Nanobody substitutions against molybdopterin-guanine dinucleotide biosynthesis protein B

The site examined on this protein, molybdopterin-guanine dinucleotide biosynthesis protein B from Bacillaceae, posed a problem of mixed chemistry. Glutamate-rich loops lay beside a helix bearing lysines and aromatic rings, so a binder had to accommodate both signs of charge as well as nonpolar surface. All structures and changes in binding described here were computed, and none was measured.

Target sequence: MTKVIQVVGYKNTGKTTMMEWFVNYFIQKGYRVGTIKHDGHEFEMDHEDTDTWRHTKAGAHVTAISSRQKSAIVKQQPMSLEEMIQQMDQDVDLIFVEGFKKADFPKIVMLKERQELSFLQSLTNVVACITWFSDCLWEGETFSIEEKQKVCYFLNKNVIQKGGH

Starting nanobody: EVQLVESGGGLVQAGGSLRLSCAASGSTSFDGRLRWYRQAPGKQRELVASIDSLGRGAYVDSVKGRFTISRDNAENTLYLQMNSLKPEDTAVYYCWDRDLSLPDGQYWGQGTQVTVSS

Residues were numbered sequentially along each chain, without an antibody numbering scheme. Every substitution was in the nanobody, and each mutant was built from and compared with the current lead, initially the starting design.

1. With p.Leu100Ile in CDR3, predicted affinity rose, and the mutant became the current lead. Leucine had rested against target Phe143, Lys150, Tyr153 and Phe154. Isoleucine kept the aromatic contacts and added a backbone hydrogen bond to target Asn158, although the backbones of binder Ser53 and Asp104 lost their bonds to target Glu147 and Asn158, respectively. The β-branched side chain may have seated the loop better on this nonpolar patch.

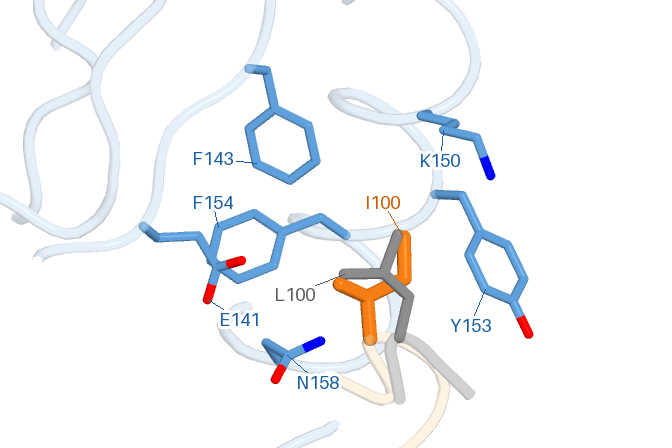
The p.Leu100Ile substitution beside target Phe143, Tyr153, Phe154 and Asn158, with the old side chain in gray, the new one in orange and target residues in blue. Dashes in these pictures mark polar contacts in a single prediction; the text goes by what most predictions agree on, which may be fewer bonds.

2. The CDR3 substitution p.Gln106Lys was predicted to boost binding and was retained. Glutamine had made no consistent contact, whereas lysine just reached target Glu141. Attraction to that carboxylate was a plausible source of the gain.

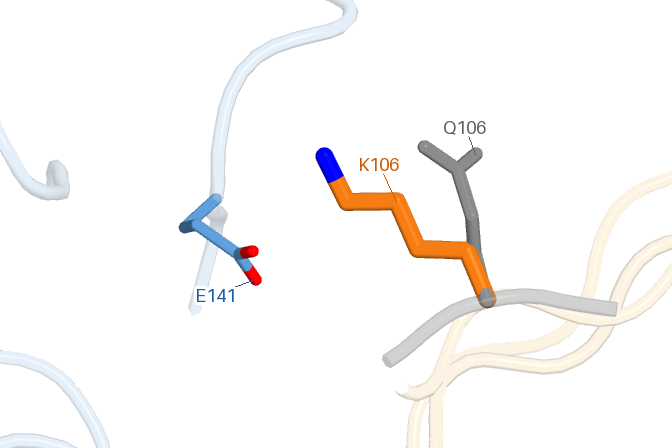
The p.Gln106Lys substitution with target Glu141.

3. Introducing p.Asp52Leu into CDR2 made the modelled interaction much weaker, and it was discarded. Aspartate had only grazed target Ser144, yet the mutant could not be placed reliably. So slight a contact did not explain the loss; aspartate may have helped shape the loop.

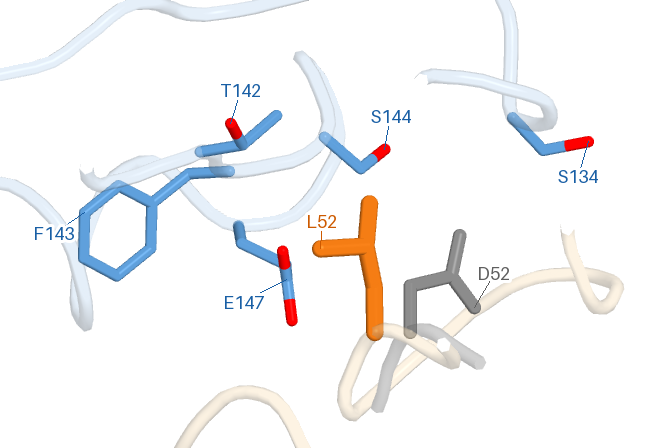
The p.Asp52Leu substitution near target Ser144 and Glu147.

4. With p.Arg33Gln in CDR1, predicted affinity fell, so the current lead stood. Arginine had lain against target Thr142 and hydrogen-bonded to its backbone. Glutamine merely brushed Gly140 and Thr142, and binder Arg35 lost its bond to the backbone of target Trp138. The shorter, neutral side chain apparently held this stretch less well.

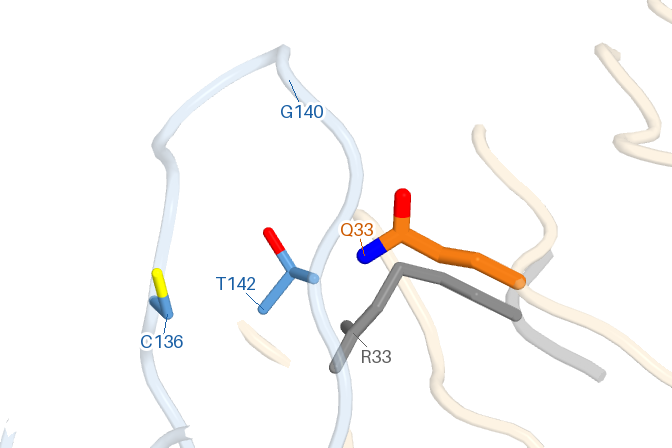
The p.Arg33Gln substitution with target Cys136, Gly140 and Thr142.

5. Together, p.Ser50Leu and p.Tyr59Leu in CDR2 and p.Arg98Phe in CDR3 were predicted to destabilize the complex severely, and none was kept. No dependable binding geometry emerged. Ser50 had been marginally in contact with target Cys136, and Tyr59 with Asp135 and Leu137. Arg98 had formed a salt bridge to target Glu141 and a hydrogen bond to Asn158. Phenylalanine could supply neither, which made it a suspect, but its effect was not isolated.

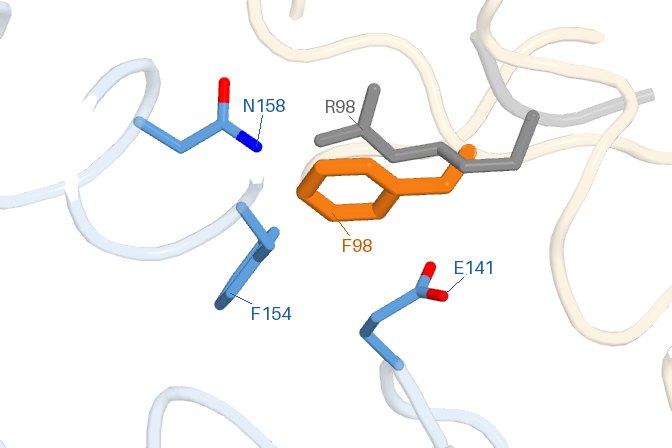
The p.Arg98Phe substitution with target Glu141, Phe154 and Asn158.

6. Combining p.Arg56His and p.Tyr59Asn in CDR2 with p.Ser101His in CDR3 made the modelled interaction stronger, and all three were carried forward. His56 stayed against target Ser134 but lacked the arginine's hydrogen bond to Ser144. Asn59 kept only a faint contact with target Leu137, and His101, like the serine, lay against Tyr153. Elsewhere, binder Ser53 regained its backbone bond to target Glu147, and binder Asp52 settled against that glutamate despite their shared charge. A reseating of CDR2 may have helped, but no single substitution could be credited.

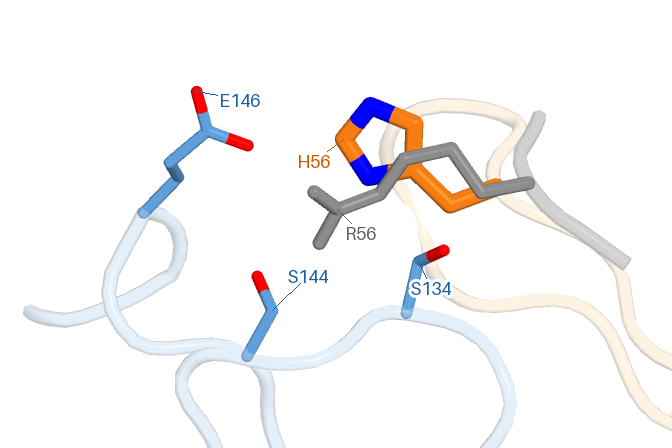
The p.Arg56His substitution with target Ser134, Ser144 and Glu146.

7. In CDR1, p.Asp31Tyr was predicted to diminish binding and was not adopted. Aspartate had held target Lys150 through a salt bridge and a backbone hydrogen bond, whereas tyrosine simply leaned against it. Binder Pro103 gained contact with target Lys162, but the bond from binder Leu102 to Asn158 and the salt bridge from binder Lys106 to Glu141 disappeared. Lys150 seemed to prefer a charged partner to a ring.

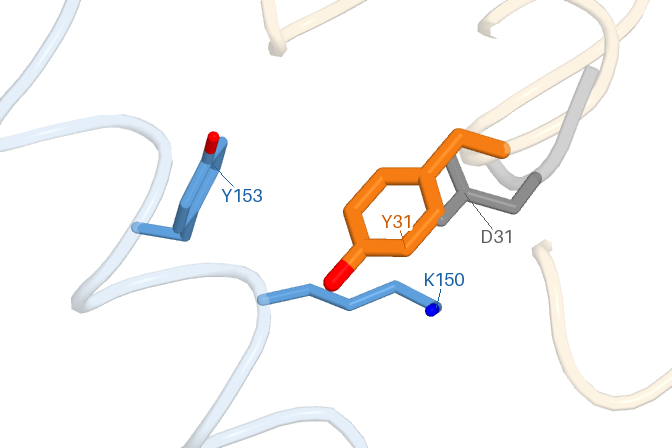
The p.Asp31Tyr substitution with target Lys150 and Tyr153.

8. When p.Ser53Leu was placed in CDR2, predicted affinity fell sharply, and the current lead was kept. Serine had bonded to target Glu147 through both hydroxyl and backbone while resting against Lys150. Leucine retained only a glancing contact with Lys150, and binder Asp52 and Leu54 lost touch with Glu147. A bulkier side chain without a hydroxyl probably displaced the loop.

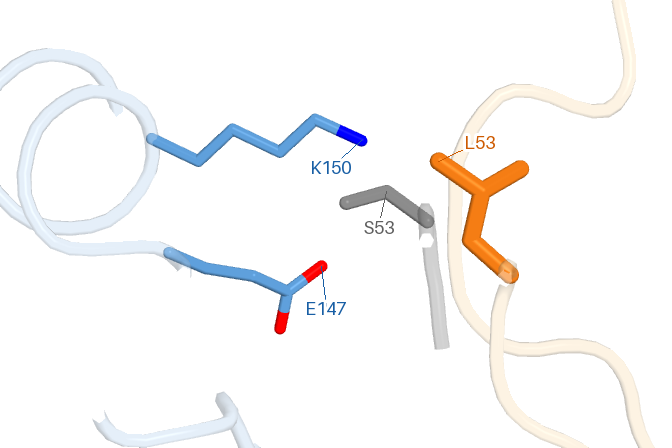
The p.Ser53Leu substitution with target Glu147 and Lys150.

9. The CDR2 substitution p.Asn59Ser left predicted affinity essentially unchanged, and asparagine stayed. Both small polar residues only skimmed target Leu137, so there was apparently little to gain or lose.

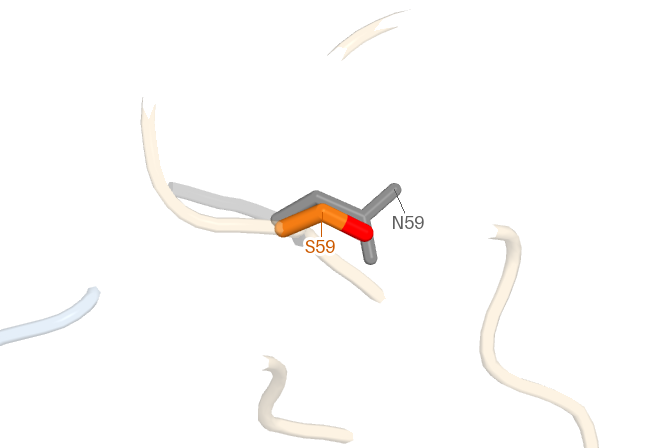
The p.Asn59Ser substitution, with no target residue close enough to be drawn.

10. A mutant carrying p.Arg33Tyr in CDR1, p.Leu54Arg in CDR2 and p.Pro103Gln in CDR3 was predicted to diminish binding greatly and was set aside. Its position on the target was uncertain. Previously, Arg33 had bonded to the backbone of target Thr142, Leu54 had lain along Glu146 and Glu147, and Pro103 had grazed Lys157 and Asn158. The outcome agreed with the earlier cost of replacing Arg33, though any of the three could have contributed.

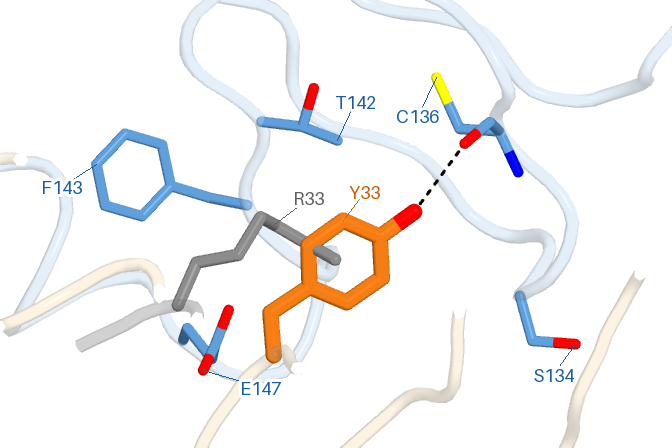
The p.Arg33Tyr substitution with target Cys136, Thr142 and Phe143.

11. With p.Ser53Arg in CDR2, the modelled interaction became far weaker, and serine was kept. Arginine traded the serine's hydrogen bonds for a salt bridge to target Glu147, but brought positive charge close to Lys150. Binder Arg33 lost its bond to target Thr142, and binder Asp52 its contact with Glu147. Taken with the leucine result, this suggested that the position needed a small hydrogen-bonding residue.

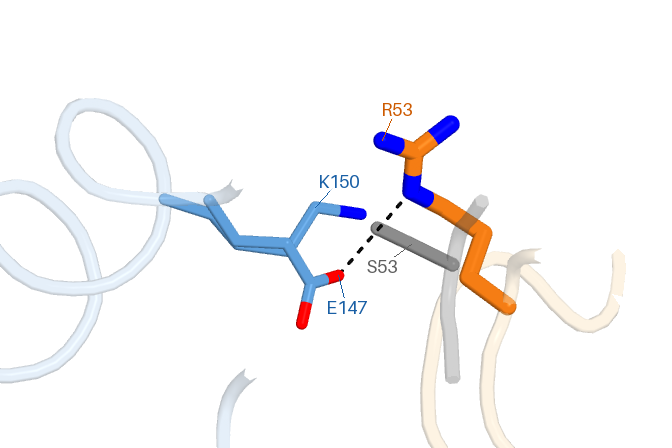
The p.Ser53Arg substitution with target Glu147 and Lys150.

12. Exchanging a polar for a nonpolar residue in CDR2, p.Asn59Leu, had no appreciable effect on predicted binding and was not taken up. Leucine, like asparagine, scarcely reached target Leu137. This tolerance suggested that Leu59 had not caused the loss in mutant 5, although the background differed.

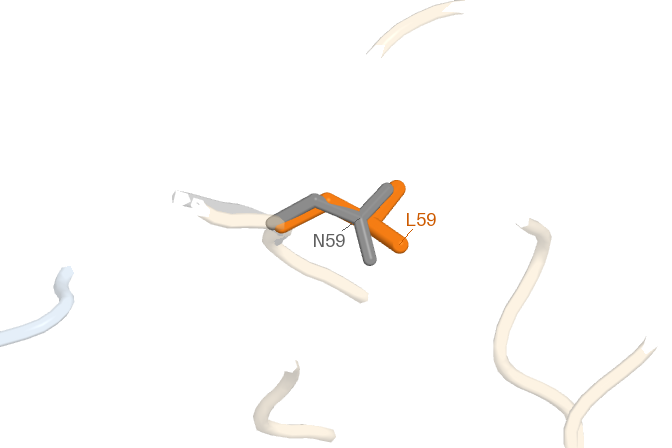
The p.Asn59Leu substitution, with no target residue near enough to be shown.

13. The CDR1 substitution p.Arg35Trp was predicted to destabilize the complex greatly and was rejected. Arginine had lain against target Glu139 and hydrogen-bonded to the backbone of Trp138, Glu139 and Gly140. With tryptophan, no trustworthy arrangement was found. A rigid, neutral indole presumably could not replace the guanidinium group's spread of donors along this acidic loop.

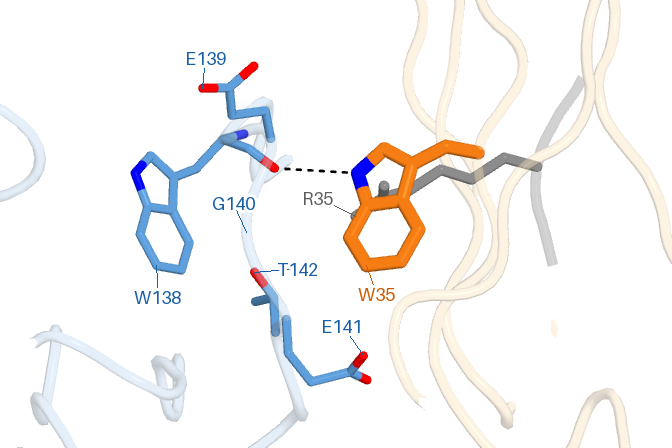
The p.Arg35Trp substitution with target Trp138, Glu139 and Gly140.

14. With p.Arg35Leu in CDR1, p.Leu54Asn in CDR2 and p.Ile100Leu in CDR3, predicted affinity fell steeply, and the current lead remained. The mutant had no well-defined placement. It lacked the arginine that gripped the target loop around Glu139, replaced the leucine lying along Glu146 and Glu147, and reversed the earlier gain at the aromatic patch. Loss of Arg35 might have sufficed, but the effects were not separated.

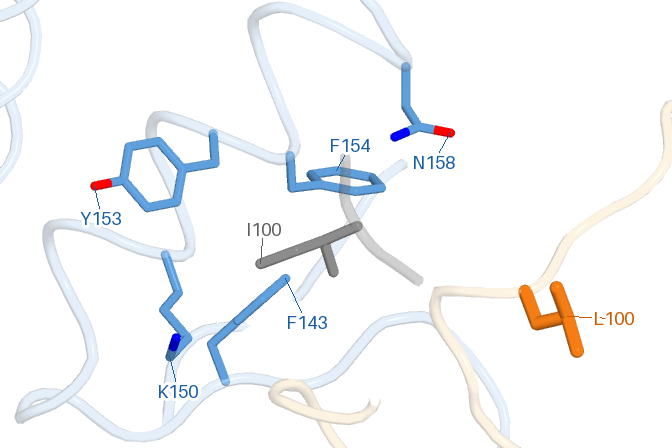
The p.Ile100Leu substitution, laid onto the earlier design's pose, with target Phe143, Tyr153 and Phe154.

15. In CDR3, p.Leu102Val left the modelled interaction about as strong as before, and leucine was retained. The backbone hydrogen bond to target Asn158 dwindled to a light contact. That bond was perhaps dispensable because neighbouring binder residues also engaged Asn158.

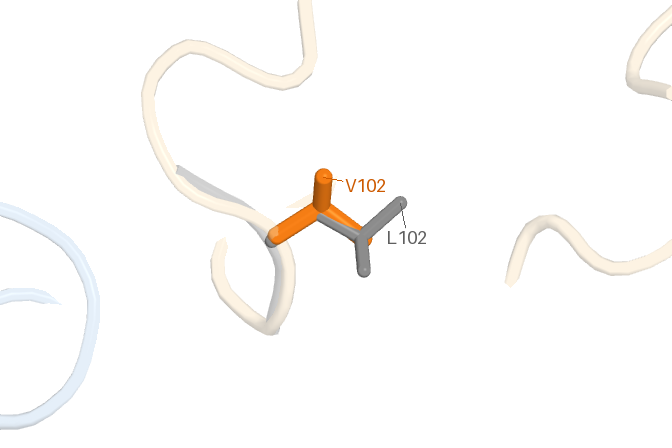
The p.Leu102Val substitution, with no target residue close enough to be drawn.

16. Jointly, p.Arg33His in CDR1, p.Ser50Leu in CDR2 and p.Arg98Ser in CDR3 were predicted to diminish binding severely, and all were dropped. The complex could not be modelled with confidence. Arg33 had bonded to target Thr142, Ser50 had brushed Cys136 and Leu137, and Arg98 had engaged Glu141, Phe154 and Asn158. Removing both arginines from an acidic surface was a plausible cause, but Leu50, shared with mutant 5, could not be excluded.

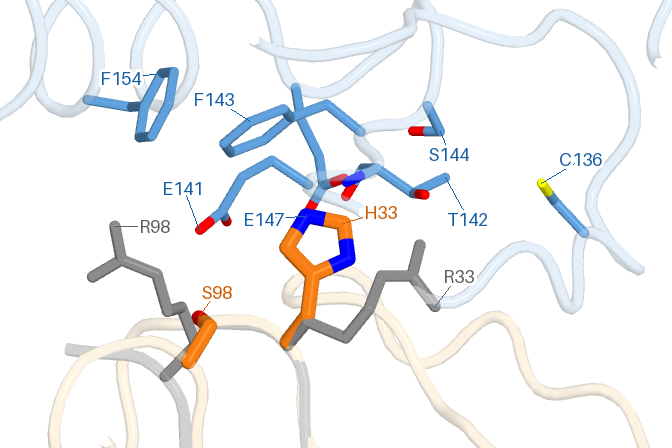
The p.Arg33His and p.Arg98Ser substitutions, laid onto the earlier design's pose, with target Glu141, Thr142 and Phe154.

17. With p.Asn59Val in CDR2, predicted affinity held level, and asparagine remained. Valine made the same marginal contact with target Leu137, again suggesting a permissive position at the rim.

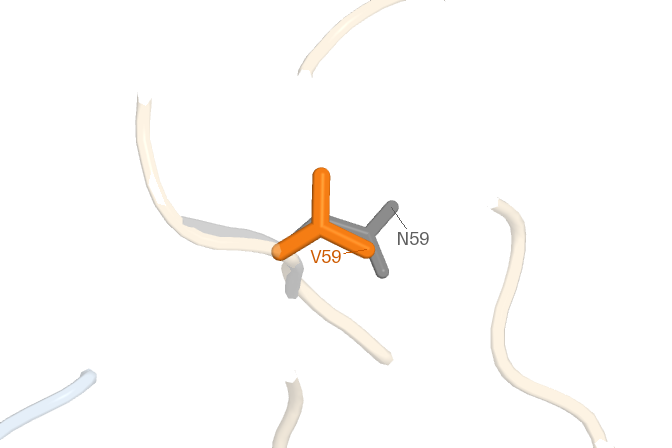
The p.Asn59Val substitution, with no target residue near enough to be shown.

The best design overall was mutant 6, carrying p.Arg56His, p.Tyr59Asn, p.Leu100Ile, p.Ser101His and p.Gln106Lys. Its predicted binding was far stronger than that of the starting nanobody, and its interface was modelled with confidence.

Final nanobody: EVQLVESGGGLVQAGGSLRLSCAASGSTSFDGRLRWYRQAPGKQRELVASIDSLGHGANVDSVKGRFTISRDNAENTLYLQMNSLKPEDTAVYYCWDRDIHLPDGKYWGQGTQVTVSS

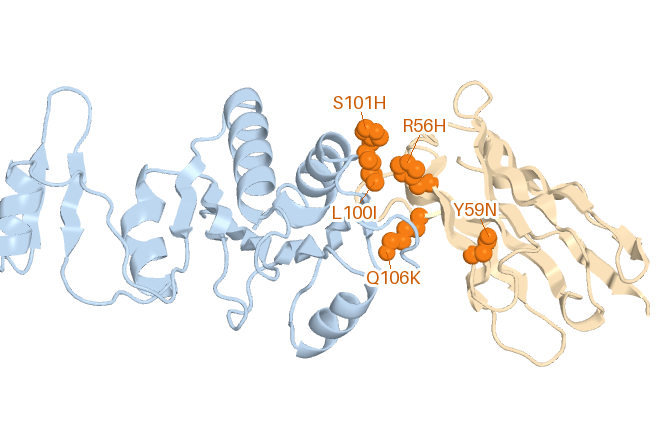
The whole final complex, with the target in pale blue, the binder in pale orange and the side chains that differ from the start as orange spheres.

For this target, the predictions favored long, positively charged hydrogen-bond donors along the stretch from Trp138 to Thr142: binder Arg33 and Arg35 for its backbone, and Lys106 for Glu141. Binder Arg98 also paired with Glu141, but was never replaced alone. Target Lys150 was best met by an acidic residue at binder position 31, target Glu147 by a small hydroxyl-bearing residue at 53, and the aromatic patch of Phe143, Tyr153 and Phe154 by isoleucine rather than leucine at 100. Binder position 59 accepted polar and nonpolar residues alike, and 102 tolerated valine. The predictions argued against bulk at 53, even with a complementary charge, against leucine in place of Asp52, and against giving up the charged groups at 31, 33 and 35.